Engineer: The residue that stands out at this site is a glutamate at the end of a loop rich in alanine, an acid beside a mostly nonpolar patch. The target is a Nudix hydrolase domain-containing protein from the Terrabacteria group, and the binder is a 92-residue minibinder. Here are the two sequences.

Target: MTRDFTVAVFVVLADHVVLHRHRKLGLWLPPGGHIEPNELPDEAARREVLEETGLAIELTGAPGQPRDHPGQPRQLVRPEGIQLEEIGPDHQHIDLIYLARPLAVSANEPLPALAEGMRWVSRDGLDALELSEEVADWCRHAIDSLAVDR
Starting binder: MRRGGLTRAEREERLRRLQRTHLAIQMYLEAIEENMEELEELIERAFRTGSREDFEEVREQVFRIRILLANLRRALRRLERLVVEEIRRAQQ

Analyst: That glutamate is target E116. Near it are A113, L114 and A115; further along the site are L50, G54, L55 and A56, then L103, A104 and V105, with two more acids, E58 and E109. Two binder helices cover this surface. Every structure and every binding effect we discuss is computed, and none has been measured.

Engineer: Start with V83I, in helix 2 of the binder. Would this substitution disrupt binding to the target?

Analyst: No, predicted binding looks undisturbed. V83 has no steady contact with the target, and neither does I83. The swap exchanges one nonpolar side chain for a slightly larger one away from the interface, which probably explains the small effect. The parent sequence keeps V83.

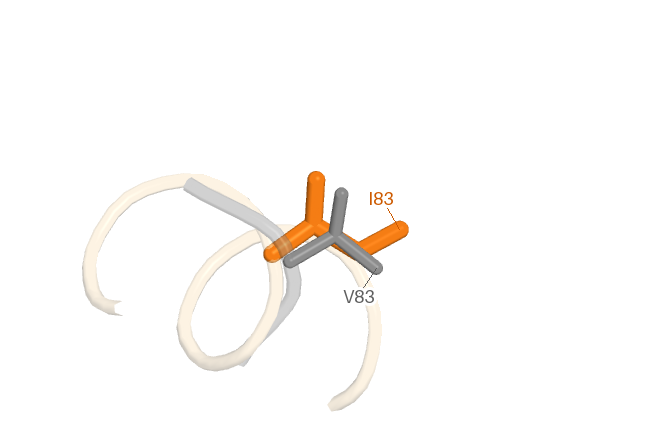
Close-up of V83I, with the old side chain in gray and the new one in orange; target residues would be blue, but none is close enough to be drawn. The close-ups each come from a single predicted structure, whose polar contacts are dashed; the description keeps to bonds found in a majority of the models.

Engineer: Next is Y28R+L68K, one substitution in each binder helix. How would binding to the target shift if the binder took on both?

Analyst: It would likely weaken, and by a large margin. In the parent sequence, Y28 lies against target L50, L55 and A56 and hydrogen-bonds to the backbone of A56, while L68 rests on G54. With R28 and K68 the model finds no reliable placement, so there are no new contacts to read. A likely reason is that two positive charges replace side chains that sit against a largely nonpolar surface. The pair is tested together, so the blame can't be divided. Both substitutions are dropped.

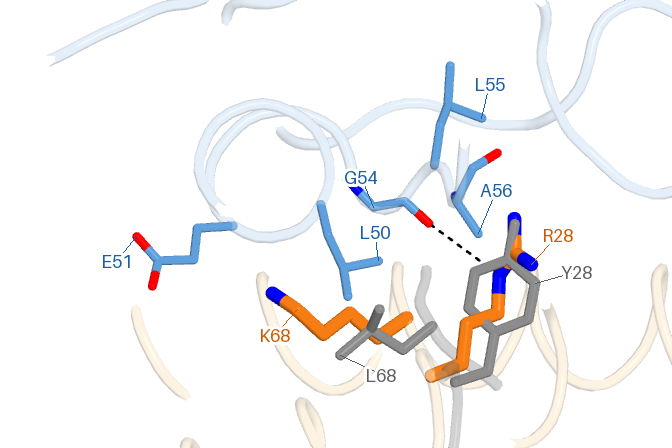
Close-up of Y28R and L68K, with target residues L50, E51, G54, L55 and A56.

Engineer: Predict the outcome of M27L+I67Y on complex formation with the target.

Analyst: Complex formation is predicted to be strongly disfavoured. M27, in helix 1, touches target L50 and A56; I67, in helix 2, touches A113 and L114. The variant again has no dependable modelled pose. M27L keeps a nonpolar side chain of similar size, whereas I67Y brings in a bulkier ring with a polar hydroxyl, so Y67 may be the harder one to accommodate. That is only an inference, since neither substitution is tried alone. The parent sequence stays as it is.

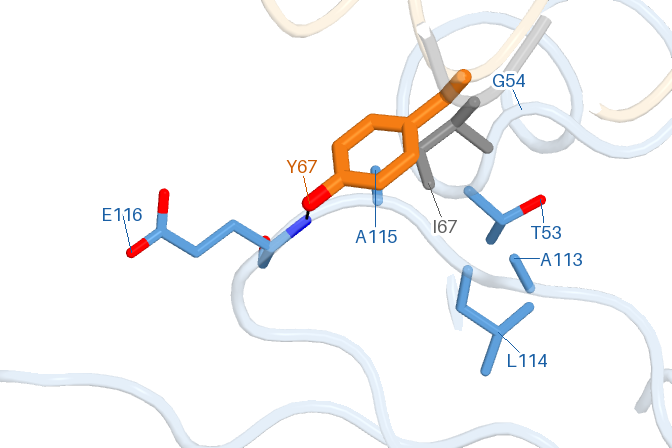
Close-up of I67Y, with target residues T53, G54, A113, L114, A115 and E116.

Engineer: Position 67 again, this time as R20L+I67K. Could you let me know whether this variant is likely to hurt the interaction with the target?

Analyst: Yes, it likely hurts it, and badly. R20, in helix 1, forms a salt bridge with target E58 and also lies against L103. Leucine can't keep that salt bridge. At position 67, lysine would put a charge where isoleucine meets A113 and L114, which probably suits that nonpolar spot poorly. The model can't place this variant with any confidence, and the two effects remain tangled. Neither substitution is carried forward.

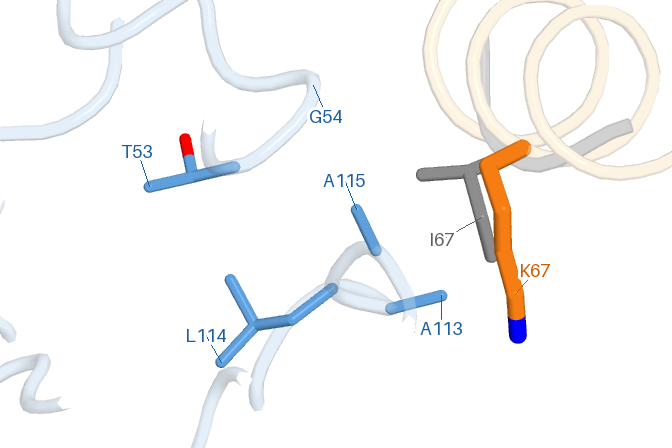
Close-up of I67K, with target residues T53, G54, A113, L114 and A115.

Engineer: Now R59A+R78K, both in helix 2. Is this variant likely to make the binder stickier toward the target?

Analyst: No, its predicted stickiness is about unchanged. R59 has a salt bridge with target E116, and A59 has no steady contact at all. R78 touches A104, hydrogen-bonds to S106 and pairs with E109; K78 keeps the first two but loses the salt bridge. T21's contact with A104 goes too. Two salt bridges disappear with little predicted cost, perhaps because charge pairs at an exposed edge add little net binding. The parent sequence keeps both arginines.

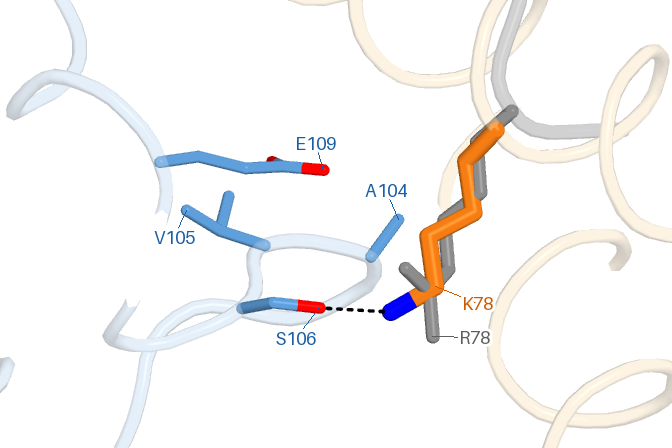
Close-up of R78K, with target residues A104, V105, S106 and E109.

Engineer: L23W is a single substitution in helix 1. Is it a neutral change as far as binding goes?

Analyst: Yes, it is predicted to be neutral. L23 lies against target L103. W23 keeps that contact and adds one with R46, while T21 loses its contact with A104. The gain and the loss may roughly cancel. L23 stays in the parent sequence.

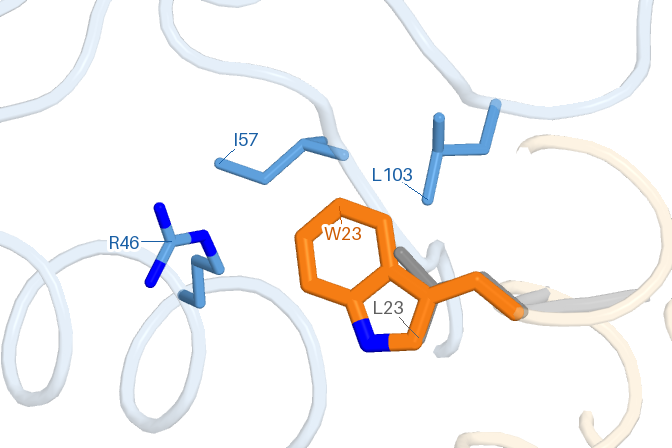
Close-up of L23W, with target residues R46, I57 and L103.

Engineer: Would A24F+I67Y disrupt binding to the target?

Analyst: Yes, binding is predicted to be severely disrupted. A24 is a small helix 1 residue against target L103, and I67 sits on A113 and L114. Both replacements are large aromatics, and the model offers no trustworthy pose. Added bulk at closely packed positions is a plausible cause, though the variant can't show which ring matters more. Y67 now appears in two poor variants, each time with a partner. Both substitutions are dropped.

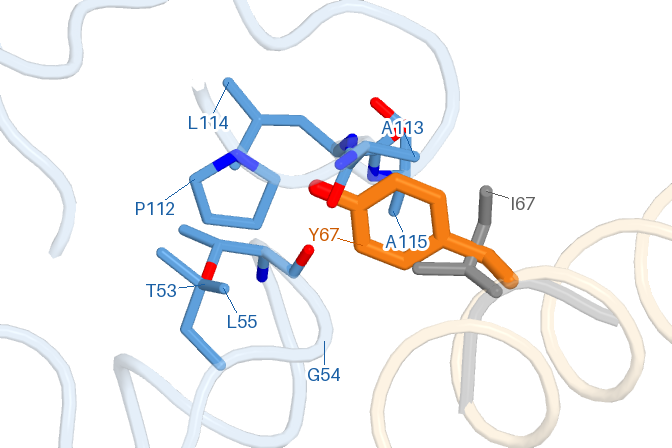
Close-up of I67Y, with the variant laid onto the earlier design's pose and target residues T53, G54, L55, P112, A113, L114 and A115.

Engineer: Try the other direction at 67, with I67A+R78Y. How would binding to the target shift?

Analyst: It would probably strengthen, by a clear step. A67 gives up A113 and L114 and touches target A115 instead. Y78 loses the hydrogen bond to S106 and the salt bridge with E109, but lies against A104, V105 and S106. Elsewhere, N71 gains a hydrogen bond to the backbone of A113 and R74 one to the backbone of A104. T21 and L23 lose contacts, and E60 is no longer close to the like charge of E116. Tyrosine's ring probably suits this mostly nonpolar stretch, but the two substitutions share the credit. Both join the parent sequence.

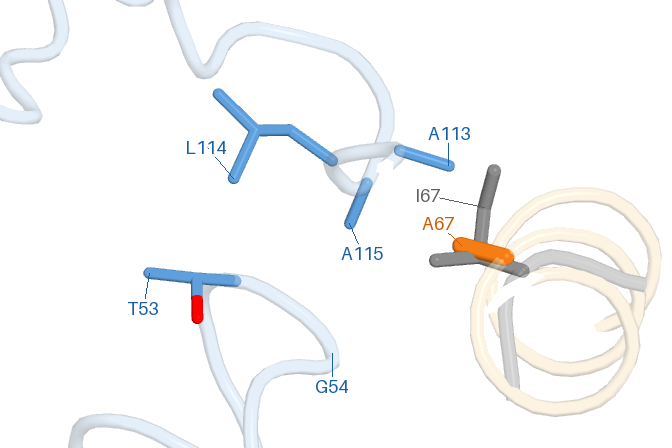
Close-up of I67A, with target residues T53, G54, A113, L114 and A115.

Engineer: With A67 and Y78 in place, predict the outcome of R64L on complex formation.

Analyst: Complex formation is predicted to be favoured, again clearly. In this parent sequence R64, in helix 2, hydrogen-bonds to the backbone of target E51. L64 swaps that bond for a nonpolar contact with the same residue, and F63 gains contact with A115. Leucine is uncharged and may be easier to bury here than arginine. Because this substitution is made alone, the predicted gain belongs to it. L64 joins the parent sequence.

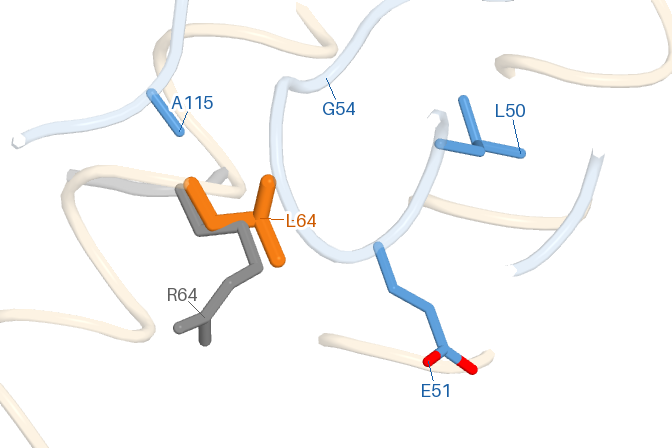
Close-up of R64L, with target residues L50, E51, G54 and A115.

Engineer: Is L82H, further along helix 2, likely to hurt the interaction with the target?

Analyst: No, the interaction probably stays the same. Neither L82 nor H82 has a steady contact with the target. Other contacts shift in the model: E60 forms a salt bridge with target R23, R81 gains a hydrogen bond to S106, and F63 loses A115. These changes may offset one another. L82 stays.

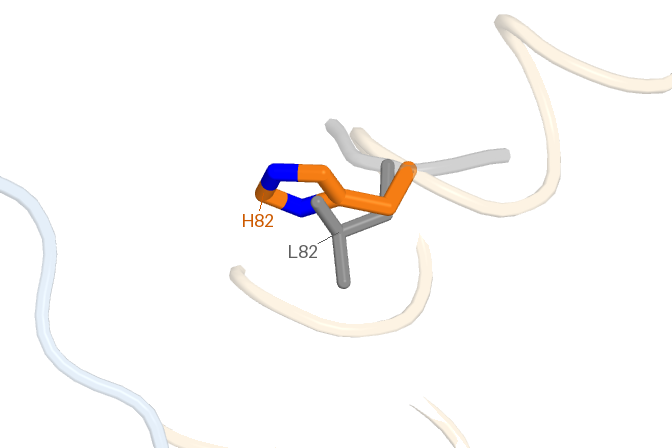
Close-up of L82H; no target residue is close enough to be drawn.

Engineer: Back to position 20, with R20N+A70S. Is this variant likely to make the binder stickier?

Analyst: No, likely unchanged. N20 loses the salt bridge with target E58 but keeps its contact with L103. S70, like A70, only grazes A113. A67 gains contacts with A113 and L114, while L68 loses L50 and E60 again sits near the like charge of E116. The simplest reading is that the E58 salt bridge isn't essential in this context. The parent sequence keeps R20 and A70.

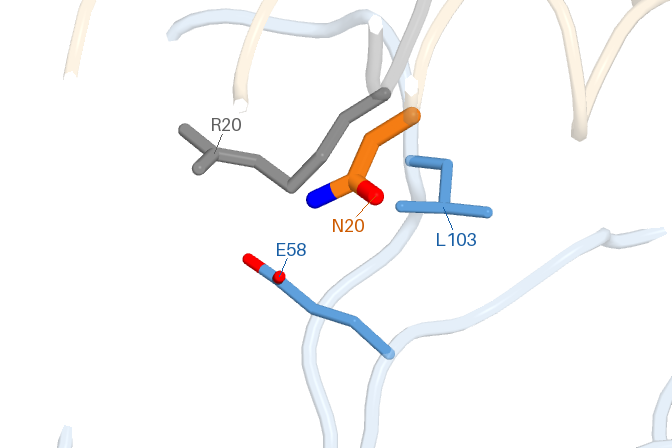
Close-up of R20N, with target residues E58 and L103.

Engineer: T21A removes a hydroxyl from helix 1. Is it a neutral change as far as binding goes?

Analyst: Yes, neutral by prediction. T21 has only a slight contact with target A104, and A21 has the same. The hydroxyl makes no listed hydrogen bond to the target, so little seems to be lost with it. T21 stays.

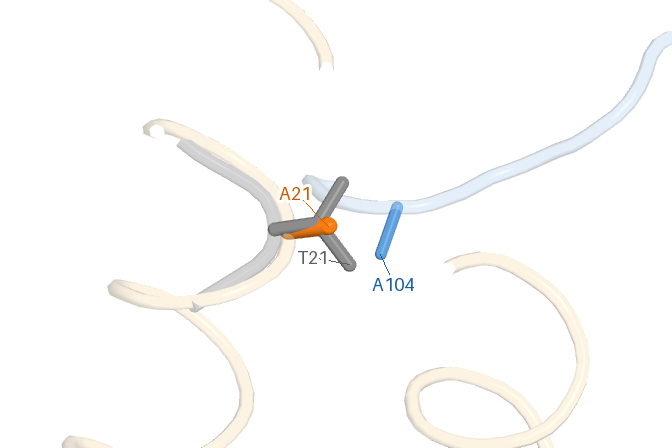
Close-up of T21A, with target residue A104.

Engineer: Would R59K disrupt binding to the target?

Analyst: No, predicted binding looks undisturbed. K59 keeps the salt bridge with target E116, as expected when one positive side chain replaces another. A67 picks up L114 and F63 loses A115, with no clear net effect. R59 remains in the parent sequence.

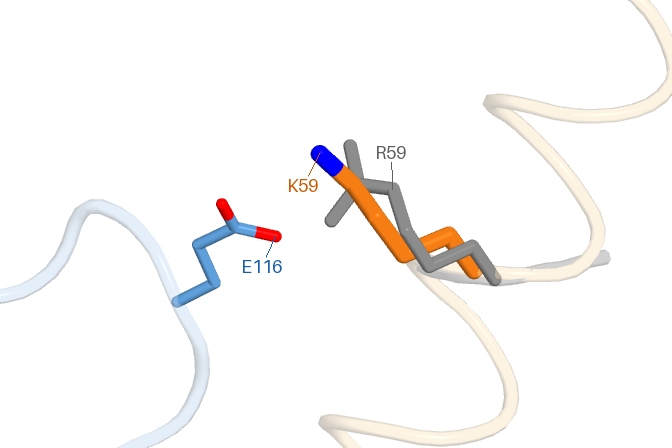
Close-up of R59K, with target residue E116.

Engineer: Now L68A+A70I, which shrinks one helix 2 side chain and enlarges another. How would binding shift?

Analyst: It would likely weaken a great deal. L68 touches target L50 and G54, while A68 keeps only a faint contact with G54. I70 makes a fuller contact with A113 than A70 does. T21 gains A104 and A67 gains L114, but F63 loses A115. The lost leucine contact probably contributes, yet extra bulk at 70 could also be to blame, and the contacts alone don't explain so large a drop. Both substitutions are left out.

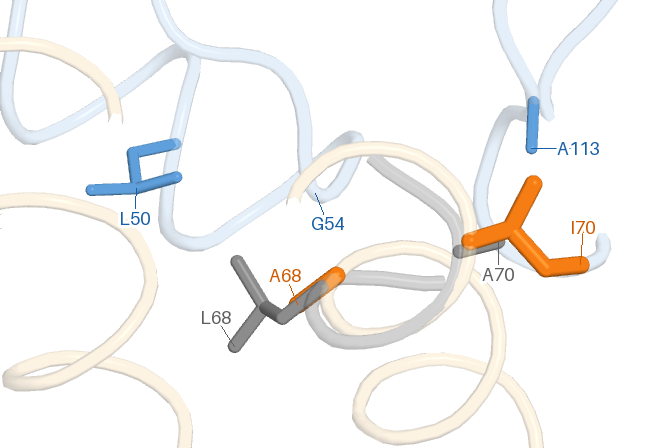
Close-up of L68A and A70I, with target residues L50, G54 and A113.

Engineer: Predict the outcome of T21A+H22L on complex formation.

Analyst: The variant is predicted to leave complex formation unaffected. A21 keeps the same faint touch on target A104, and neither H22 nor L22 has a steady contact. With nothing changing at the interface, a small effect makes sense. The parent sequence keeps T21 and H22.

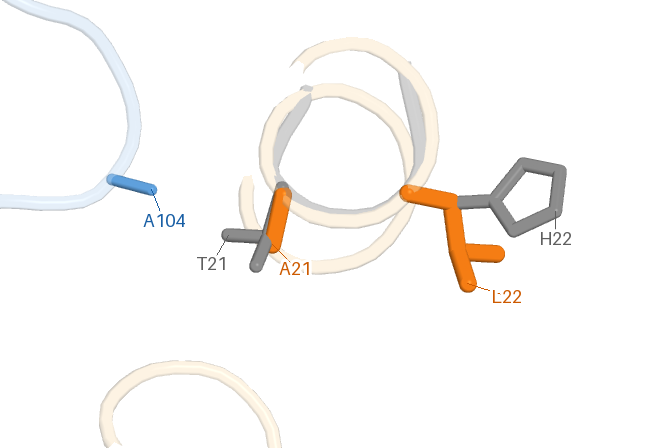
Close-up of T21A and H22L, with target residue A104.

Engineer: R17E+F63S changes a charge in helix 1 and removes a ring from helix 2. Is it likely to hurt the interaction with the target?

Analyst: No, it should actually help, by a clear predicted margin. F63 lies against target A115 and E116. S63 gives up that packing and hydrogen-bonds to the backbone of E116. L64 then gains A115, and A67 gains L114 and A115. The smaller serine may let its neighbours sit closer to the loop. Position 17 has no steady contact before or after, so its share of the gain is unclear. Both substitutions join the parent sequence.

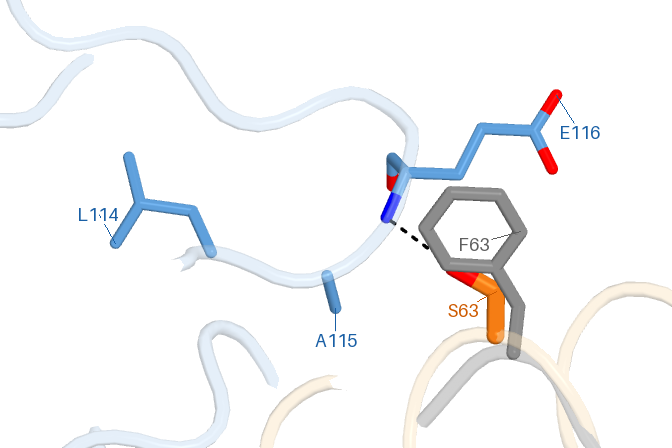
Close-up of F63S, with target residues L114, A115 and E116.

Engineer: From that parent sequence, is E30Q+R88I likely to make the binder stickier toward the target?

Analyst: No, likely unchanged. E30 in helix 1 and R88 in helix 2 have no steady target contact, and their replacements have none either. Removing a charge at each position appears to matter little to the modelled interface. Neither substitution is kept.

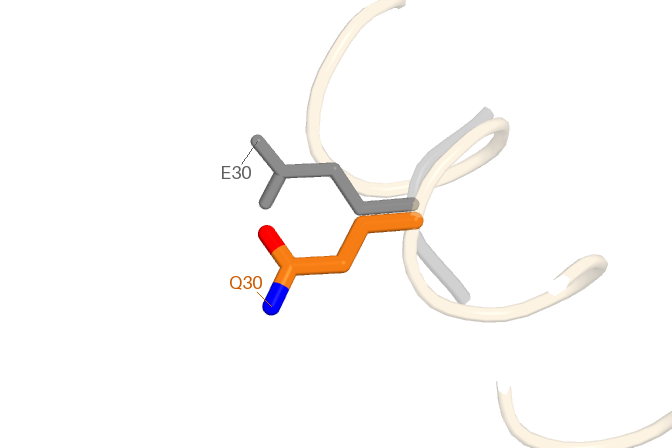
Close-up of E30Q; no target residue is close enough to be drawn.

Engineer: Which design stands at the end, and how does it compare with the start?

Analyst: The best design carries R17E, F63S, R64L, I67A and R78Y. It is predicted to bind far better than the starting binder, and its modelled interface is confident. Whether it really binds is unknown.

Final binder: MRRGGLTRAEREERLRELQRTHLAIQMYLEAIEENMEELEELIERAFRTGSREDFEEVREQVSLIRALLANLRRALRYLERLVVEEIRRAQQ

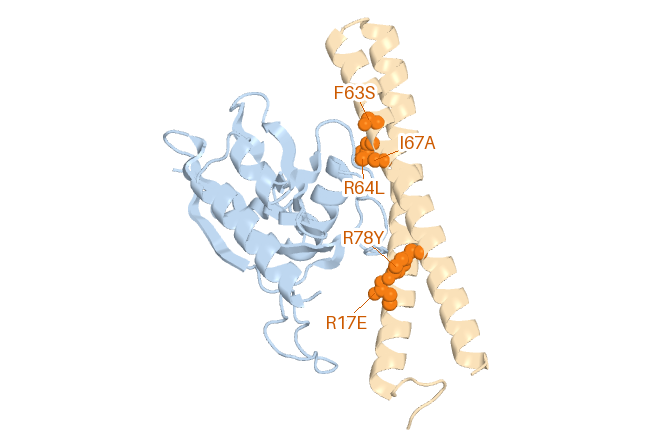
The whole final complex, with the target in pale blue, the binder in pale orange, and the side chains that differ from the start shown as orange spheres.

Engineer: So what does this target want from a binder?

Analyst: The predictions favor a snug, mostly nonpolar face with polar contacts around it. In helix 1, A24 meets target L103, M27 meets A56, A31 meets L50, and Y28 covers L50, L55 and A56 while hydrogen-bonding to the backbone of A56. Keeping a small side chain at 24 and an aromatic one at 28 is the cautious choice, though the poor variants there also carry a second substitution.

In helix 2, the loop from A113 to E116 seems to favor small side chains: alanine at 67 and serine at 63. Tyrosine and lysine at 67 appear only in variants predicted to be much worse, always with a partner. Leucine at 64 has the cleanest support because it is tested alone. Leucine at 68 fills the space by L50 and G54, and both variants that replace it fare badly, again with partners. Tyrosine at 78 suits A104, V105 and S106, although its gain is shared with I67A.

Engineer: And the charged and polar positions?

Analyst: N71 and R74 are worth keeping for their hydrogen bonds to the target's backbone, at G54 and A113 for N71 and at L103 and A104 for R74, though neither is tested by substitution. R81 pairs with E109 and is also untested. The salt bridges from R20 to E58 and from R59 to E116 look helpful but replaceable, since variants that lose one or the other hold steady.

What to avoid is charge or extra bulk against the nonpolar loops, especially at 67. Substitutions that never reach the target, such as V83I or L82H, are predicted to change little.